Mutating a nanobody against a Schlafen AlbA-2 domain protein

The target is a Schlafen AlbA-2 domain-containing protein from Algoriphagus, possibly just one domain of it. The site lies where its N-terminal helix runs beside several strands. All structures and binding effects here came from prediction rather than measurement.

Target: MYSEKIIQEFVNKLIKEKEGKCLDFKQKITSKSKIAKTISALANTEGGYLVIGISDQKKIIGIDPDEEAFMIESANEEYCTPKASIYMEEVKFLDKVESENPVLIEKTILLVKIEKSILEKIYCKQPNGELKAFHRVNDKTLAY

Starting nanobody: EVQLVESGGGLVQAGGSLRLSCVASGIKPSALLLAWYRQPPGNERDWVATIFASITFYADSVKGRFTVSRDNAKNTLYLQMNSLEPEDTATYYCWDVSNRIWGQGTLVTVSS

In silico complex, binder last:
């Protein structure tokens, strides 16, 4: 009830945060192998967060949380070794869509926490069968 | 069954400080979003502060005076309240947004 307004205010403040070693925004997950590299990099650096459903221009696009959660779980399971420790939460809010008849539309984003891996690096399976570890340098995911 | 239990409420003079704590009584999944709300007498619950990881957000009425923090090892959410005003009188509730669990509340009374 009142929670939805406060969640909208939280999302509005979150999108003003800068990407960096610990925070990454994605509009949508389109490749399990690519997001696995991001998971590896966040886990190997300091841990961090993915926010899914926000464009590069910091517009709230919205996503299907079940589809995106499945993609992240599958990427971790299929490509990361060992698997990263991840937690996810849907955030739903009402967004005003400008049109001839302005309306409120429910949008969902997915918040993903990736724990820092302390005991060992998280490696990603490569197409050639190799395992590579990744890390964050500012807002970029780079191989070691 | 998991319950959140707030503590640290009480009677304090204006200008004083209190630190509220919120602890889970059982095992719950880790939370990404934790929040403090307050309910002034005769009014609806109002948002006070939210913590997402290391990022904190505050209602304008408490910004600069209140600090939200968490201790993941102790699974505890804190609210440090400084420069208290009579308008801060309310029952304070913690809310685990991720697991959708409300606390029972702790009363804070600020006297002039």
């Amino acid at each position: 009830m009142y929670s939805e307004k406060i969640i909208q205010e939280f999302v509005n403040k979150l999108i003003k945060e800068k990407e960096g070693k610990c925070l990454d925004f994605k509009q949508k997950i389109t490749s399990k192998s690519k997001i696995a590299k991001t998971i590896s990099a966040l886990a190997n650096t300091e841990g961090g967060y993915l926010v899914i459903g926000i464009s590069d221009q910091k517009k709230i696009i919205g996503i299907d949380p079940d589809e995106e959660a499945f993609m992240i779980e599958s990427a971790n399971e299929e490509y990361c070794t060992p698997k990263a420790s991840i937690y996810m939460e849907e955030v739903k809010f009402l967004d005003k869509v400008e049109s001839e008849n302005p309306v409120l539309i429910e949008k969902t984003i997915l918040l993903v926490k990736i724990e820092k891996s302390i005991l060992e690096k998280i490696y990603c399976k490569q197409p050639n069968g190799e395992l590579k570890a990744f890390h964050r340098v500012n807002d970029k995911t780079l191989a070691y | 069954e998991v319950q959140l239990v707030e503590s640290g409420g009480g009677l304090v003079q204006a200008g004083g400080s209190l630190r509220l704590s919120c602890v889970a009584s059982g095992i719950k999944p880790s939370a990404l979003l934790l929040a403090w709300y307050r309910q002034p007498p005769g009014n609806e619950r109002d948002w006070v502060a939210t913590i997402f990881a290391s990022i904190t957000f505050y209602a304008d009425s408490v910004k600069g005076r209140f600090t939200v923090s968490r201790d993941n090892a102790k699974n505890t959410l804190y609210l440090q309240m400084n420069s208290l005003e009579p308008e801060d009188t309310a029952t304070y509730y913690c809310w685990d947004v991720s697991n959708r669990i409300w606390g029972q509340g702790t009363l804070v009374t600020v006297s002039s």

Numbering is sequential along each chain, not by an antibody scheme. The target's helix presents I6, F10, K13 and L14, and its strands present Y49, Y87, E89 and L111. Mutations always refer to the binder, and the parent sequence is the best design so far.

I55→L + S98→K gave no change in predicted affinity. In CDR2, I55 had rested against target E17, whereas leucine found no lasting partner. In CDR3, S98 had hydrogen-bonded to target E89, and lysine simply lay against it. Offering that glutamate a positive charge produced no salt bridge, and the parent sequence stayed.

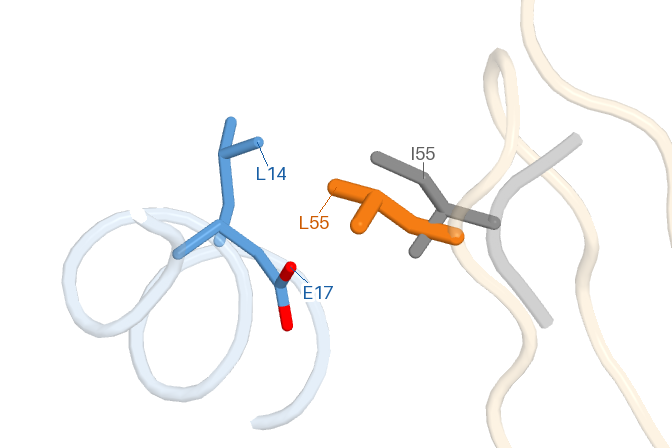
I55→L near target L14 and E17, with the old side chain gray, the new one orange and target residues blue. Throughout, dashed lines are the polar contacts of just the one model drawn; some don't hold up in repeat predictions, and the text doesn't count them.

F52→Y + F57→L was set against the parent sequence, and its modelled binding was inferior. These CDR2 rings had covered target F10 and L14, with F52 also reaching Y49 and L111, and F57 reaching K13. The variant could not be placed reliably. A hydroxyl in a greasy patch or the smaller leucine could have been responsible.

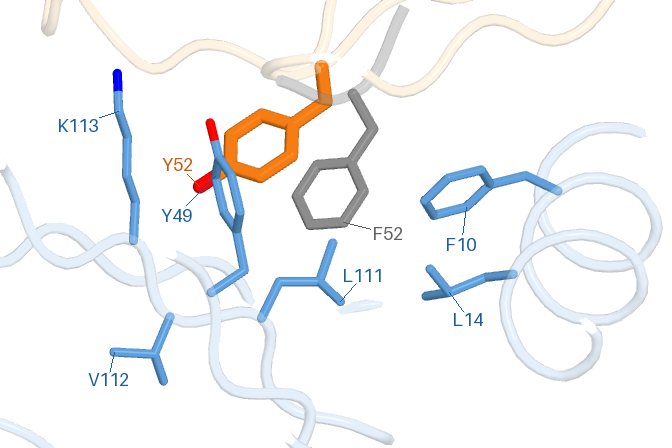
F52→Y laid onto the earlier pose, among target F10, L14, Y49 and L111.

L33→Y + W95→Q was predicted to make the binder less potent. L33 in CDR1 had touched target F10 and L111, and W95 in CDR3 had touched target S3. No dependable binding mode emerged. Tyrosine may have crowded the site, or glutamine may have offered too little surface.

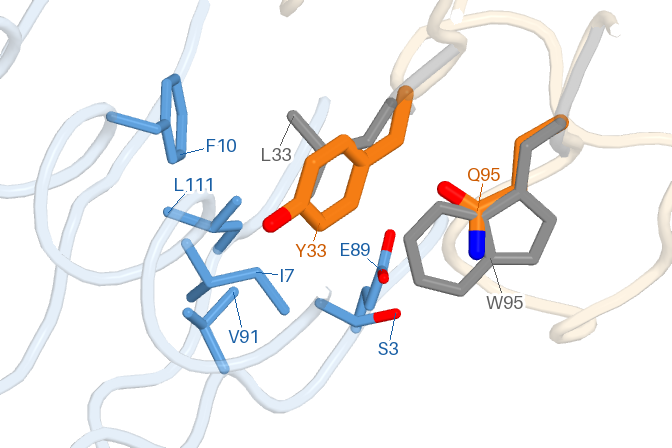
L33→Y + W95→Q laid onto the earlier pose, near target S3, F10 and L111.

L33→T alone came out as a loss in computed affinity, again with an uncertain placement. Threonine is shorter and more polar, so it probably could not replace leucine's contact with target F10 and L111.

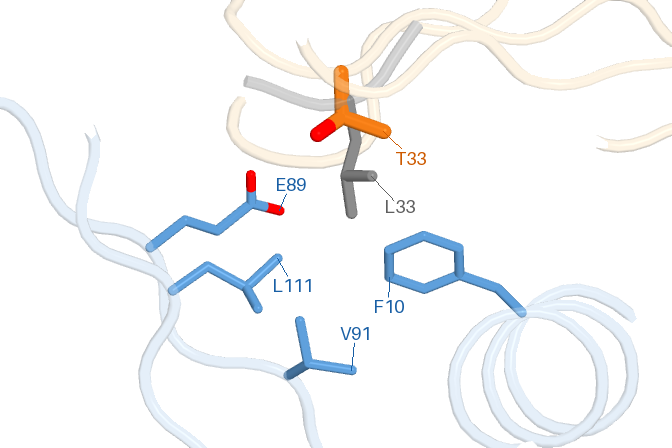
L33→T laid onto the earlier pose, near target F10 and L111.

F52→V + I55→H was expected to bind worse than the parent sequence. The variant had no trustworthy orientation on the target. Valine would cover much less of the target's F10, L14, Y49 and L111 patch, although histidine replacing the isoleucine beside target E17 may also have mattered.

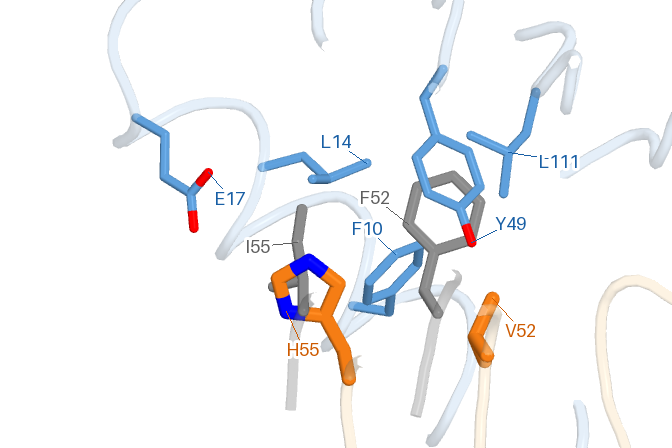
F52→V + I55→H near target F10, L14, E17, Y49 and L111.

V97→N made the binder far more potent in the prediction. This CDR3 valine had only grazed target I7 and E89. Asparagine hydrogen-bonded to E89 and to the backbone of target E90, so a similarly sized amide apparently suited this polar stretch of strand. Binder framework residues joined in, R45 against target I6 and W47 against E9 and F10, while binder I55 left E17. This became the parent sequence.

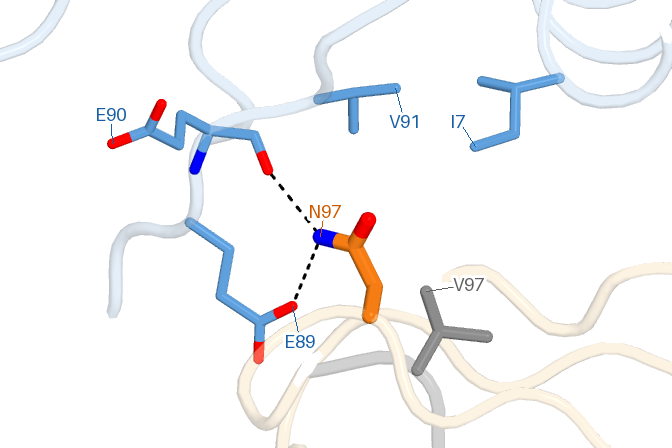
V97→N beside target I7, E89 and E90.

S98→A + R100→N left predicted affinity about where it was. Alanine kept serine's contact with target E89 and added a backbone hydrogen bond. R100, in CDR3, had formed a salt bridge with target E90 while sitting close to the like-charged K92. Asparagine dropped both, so attraction and repulsion may have cancelled. Neither mutation was kept.

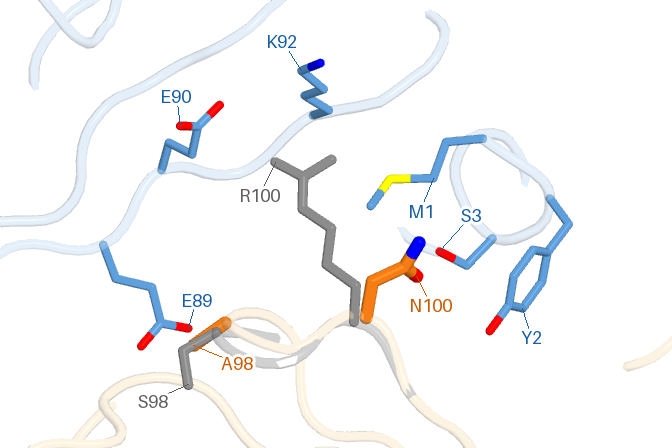
S98→A + R100→N near target E89, E90 and K92.

L32→R + I55→L showed modelled binding superior to the parent sequence. L32 in CDR1 had contacted target Y87, M88, E89, L111 and K113, with a backbone hydrogen bond to E89, yet arginine merely brushed E89. Position 55 lay against target Y49 before and after. Binder A31 gained target Y87, and binder L33 and F52 gained E89, while F52 lost L14, R100 lost its E90 salt bridge and W102 lost target Y2. The benefit may have come from the loops resettling, since arginine's own contacts did not explain it. Both mutations were carried forward.

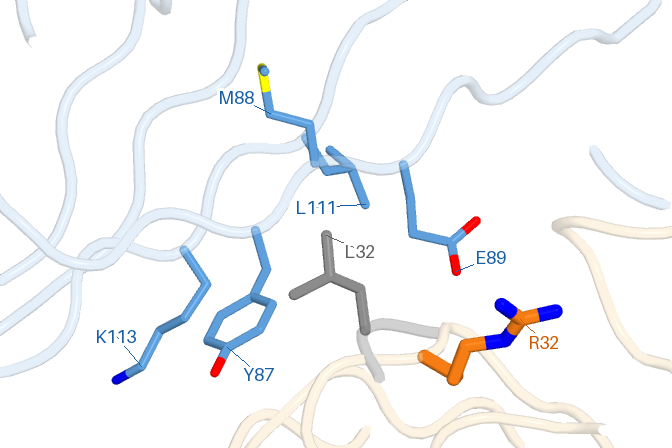
L32→R near target Y87, M88, E89, L111 and K113.

N97→K was predicted to make the binder far less potent. Lysine formed a salt bridge with target E89, touched E4 and kept the hydrogen bond to the E90 backbone, but the binder shifted. Its L33 lost target F10 and a backbone bond to E89, moving to I7, and its Y37 left target I6 for M1 and S3. The longer side chain seemingly won its salt bridge at the expense of the surrounding fit.

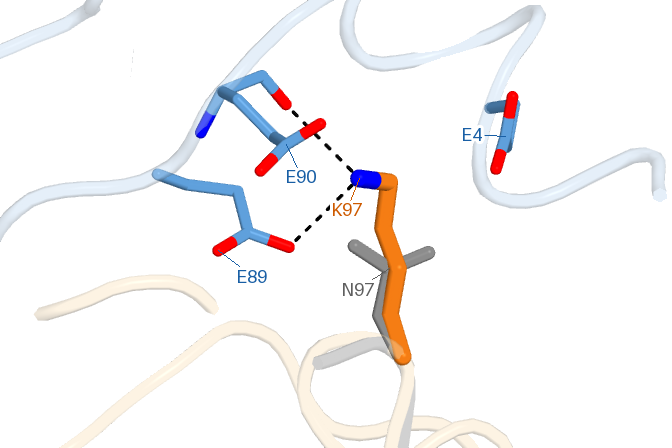
N97→K with target E4, E89 and E90, the old binder laid onto the new pose.

S98→H gave no real change in computed affinity and was not kept. Serine's hydrogen bond to target E89 gave way to one from the binder backbone, which may explain the tolerance. Binder D96 also came near E89, a pairing of like charges.

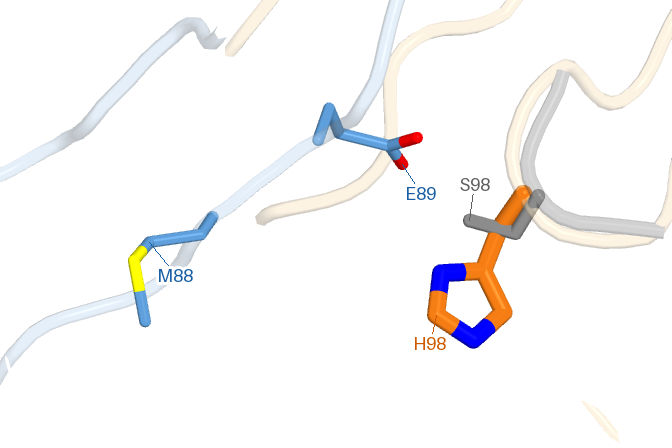
S98→H beside target M88 and E89.

R100→L was indistinguishable from the parent sequence in modelled binding, and was dropped. Arginine, by now in a salt bridge with target E4, was replaced by a leucine leaning on target Y2, while binder W95 lost target S3 and I7. Arginine's change of partners between designs suggested a loose contact of little value.

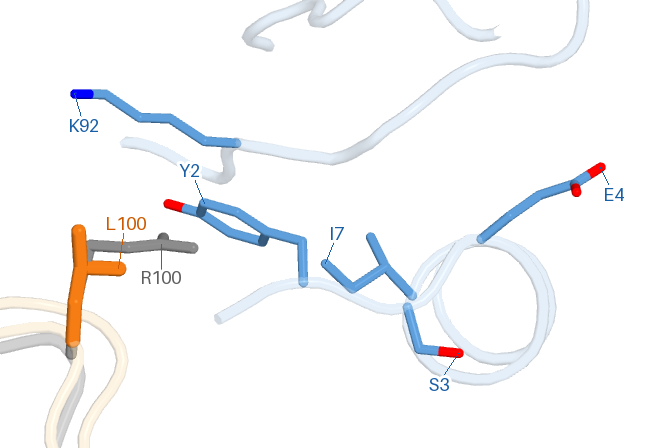
R100→L near target Y2 and E4.

R32→L + R100→N rendered the binder less potent in the prediction. Leucine regained target Y87, M88, E89 and K113 and the backbone bond to E89, while asparagine gave up the E4 salt bridge. Binder S98 settled against E89, but A31 lost target Y87, and L33 and F52 lost E89, reversing the earlier gains. Since other replacements of R100 had been tolerated, position 32 was the likelier cause, though it was never changed alone.

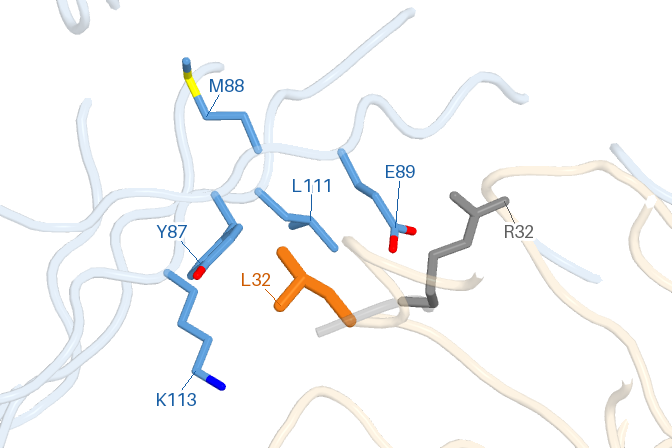
R32→L near target Y87, M88, E89 and K113.

L55→Y produced a large loss in predicted affinity. Both side chains lay against target Y49, but binder F52 lost target V112 and binder W95 lost target S3. The bulkier ring may have disturbed the seating, although these small contact changes hardly accounted for the size of the drop.

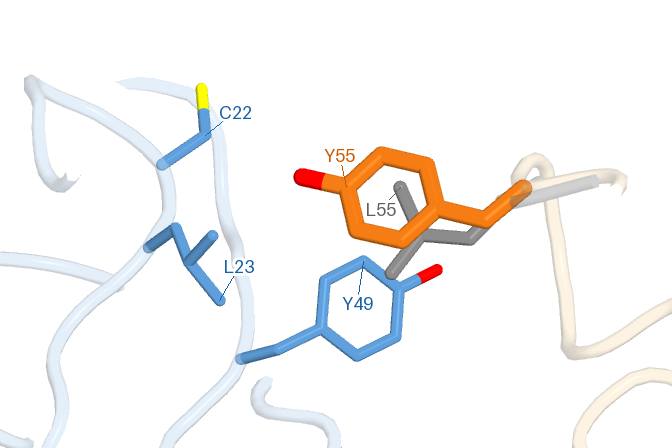
L55→Y near target C22, L23 and Y49.

A31→G + T50→K was far inferior to the parent sequence in modelled binding. A31 in CDR1 had touched target Y87, T50 in CDR2 had touched target F10, and the variant had no reliable placement. Glycine removed a methyl group and may have loosened the loop, while lysine introduced a charge where a hydrophobic ring had been covered.

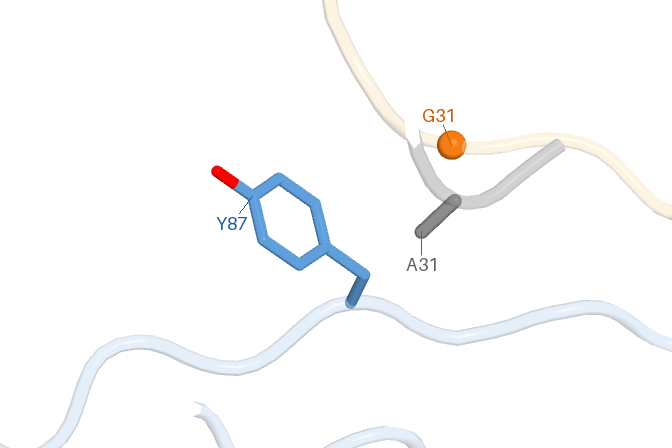
A31→G laid onto the earlier pose, beside target Y87.

S30→N was expected to leave the binder about equally potent, and was not adopted. This CDR1 serine had only skimmed target Y87, and asparagine made no persistent contact, so there was probably little to lose.

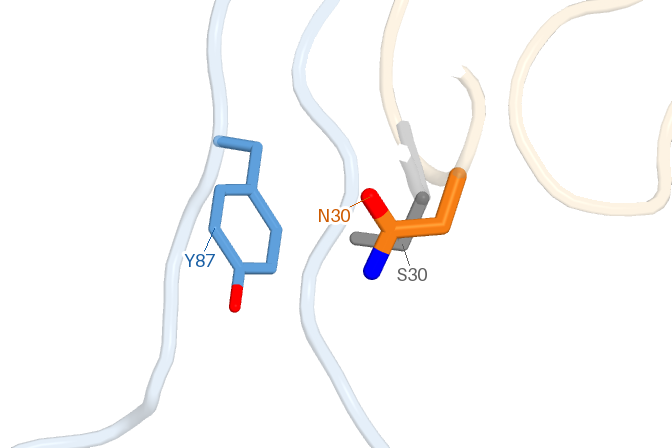
S30→N near target Y87.

F57→L + S98→G brought no change in computed affinity, so the parent sequence stood. Leucine kept target F10, L14 and E17 but lost K13, and glycine hydrogen-bonded to target E89 through its backbone. Binder L55 gained a backbone bond to target Y49 and R100 leaned on target E4, while binder K63 approached the like-charged K13. Leucine's tolerance here cast suspicion on F52→Y in the earlier pair, although the parent sequence had changed since.

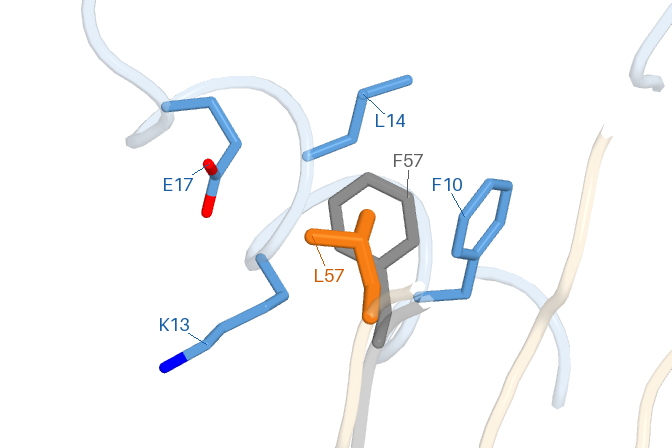
F57→L against target F10, K13, L14 and E17.

T50→K + S98→I was predicted to bind far worse than the parent sequence. The binder adopted a different pose. Position 50 left target F10 to form a salt bridge with E89, and isoleucine lay against target M88 and E89 in place of serine's hydrogen bond. Both designs containing K50 fell sharply, which pointed to the lysine without isolating it.

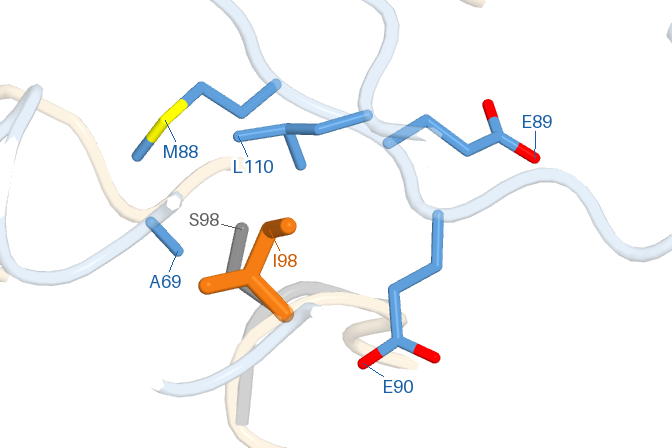
S98→I near target M88, E89 and E90, the old binder laid onto the new pose.

P29→L + A31→I made the binder more potent in the prediction. Neither proline nor leucine at CDR1 position 29 held a contact with the target. Isoleucine kept alanine's place against target Y87, which binder F52 now reached too, although binder D96 came near the like-charged E89. More hydrophobic cover for Y87 may have helped, as may freeing the loop from proline. Both mutations were kept.

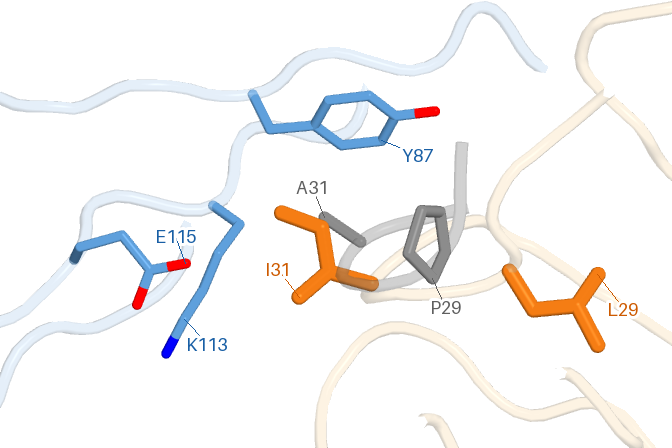
P29→L + A31→I near target Y87, K113 and E115.

That made P29→L + A31→I + L32→R + I55→L + V97→N the best design overall, with a confidently modelled interface and predicted binding far better than at the start.

Final nanobody: EVQLVESGGGLVQAGGSLRLSCVASGIKLSIRLLAWYRQPPGNERDWVATIFASLTFYADSVKGRFTVSRDNAKNTLYLQMNSLEPEDTATYYCWDNSNRIWGQGTLVTVSS

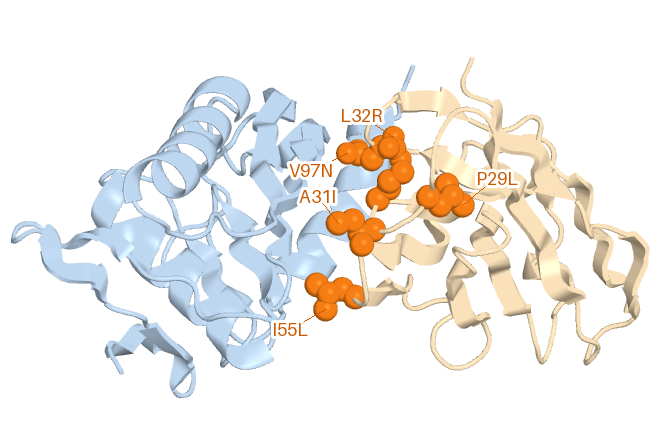
The final complex, with the target pale blue, the binder pale orange and side chains that differ from the start shown as orange spheres.

For this target, the predictions favor a hydrophobic center with well-fitted hydrogen bonds beside it. Binder L33, W47, T50 and F57 covered target F10, while F52 spanned target Y49, Y87 and L111, and binder Y37, R45 and W102 met target I6. They favor leucine at 33, phenylalanine at 52, a small uncharged residue at 50, a hydrophobic one at 57 and an aliphatic one at 55. The clearest single gain came from asparagine at 97, bonding to target E89 and the E90 backbone. Isoleucine at 31 against target Y87, leucine at 29 and arginine at 32 were also favored, though only as members of pairs. Positions 30, 98 and 100 looked fairly permissive.

The predictions argue against threonine at 33, tyrosine at 55 and lysine at 97, and less directly against replacing F52 or putting lysine at 50. Target E89 was better served by neutral hydrogen bonds, since both designs that gave it a lysine salt bridge moved the binder and lost much of their predicted affinity.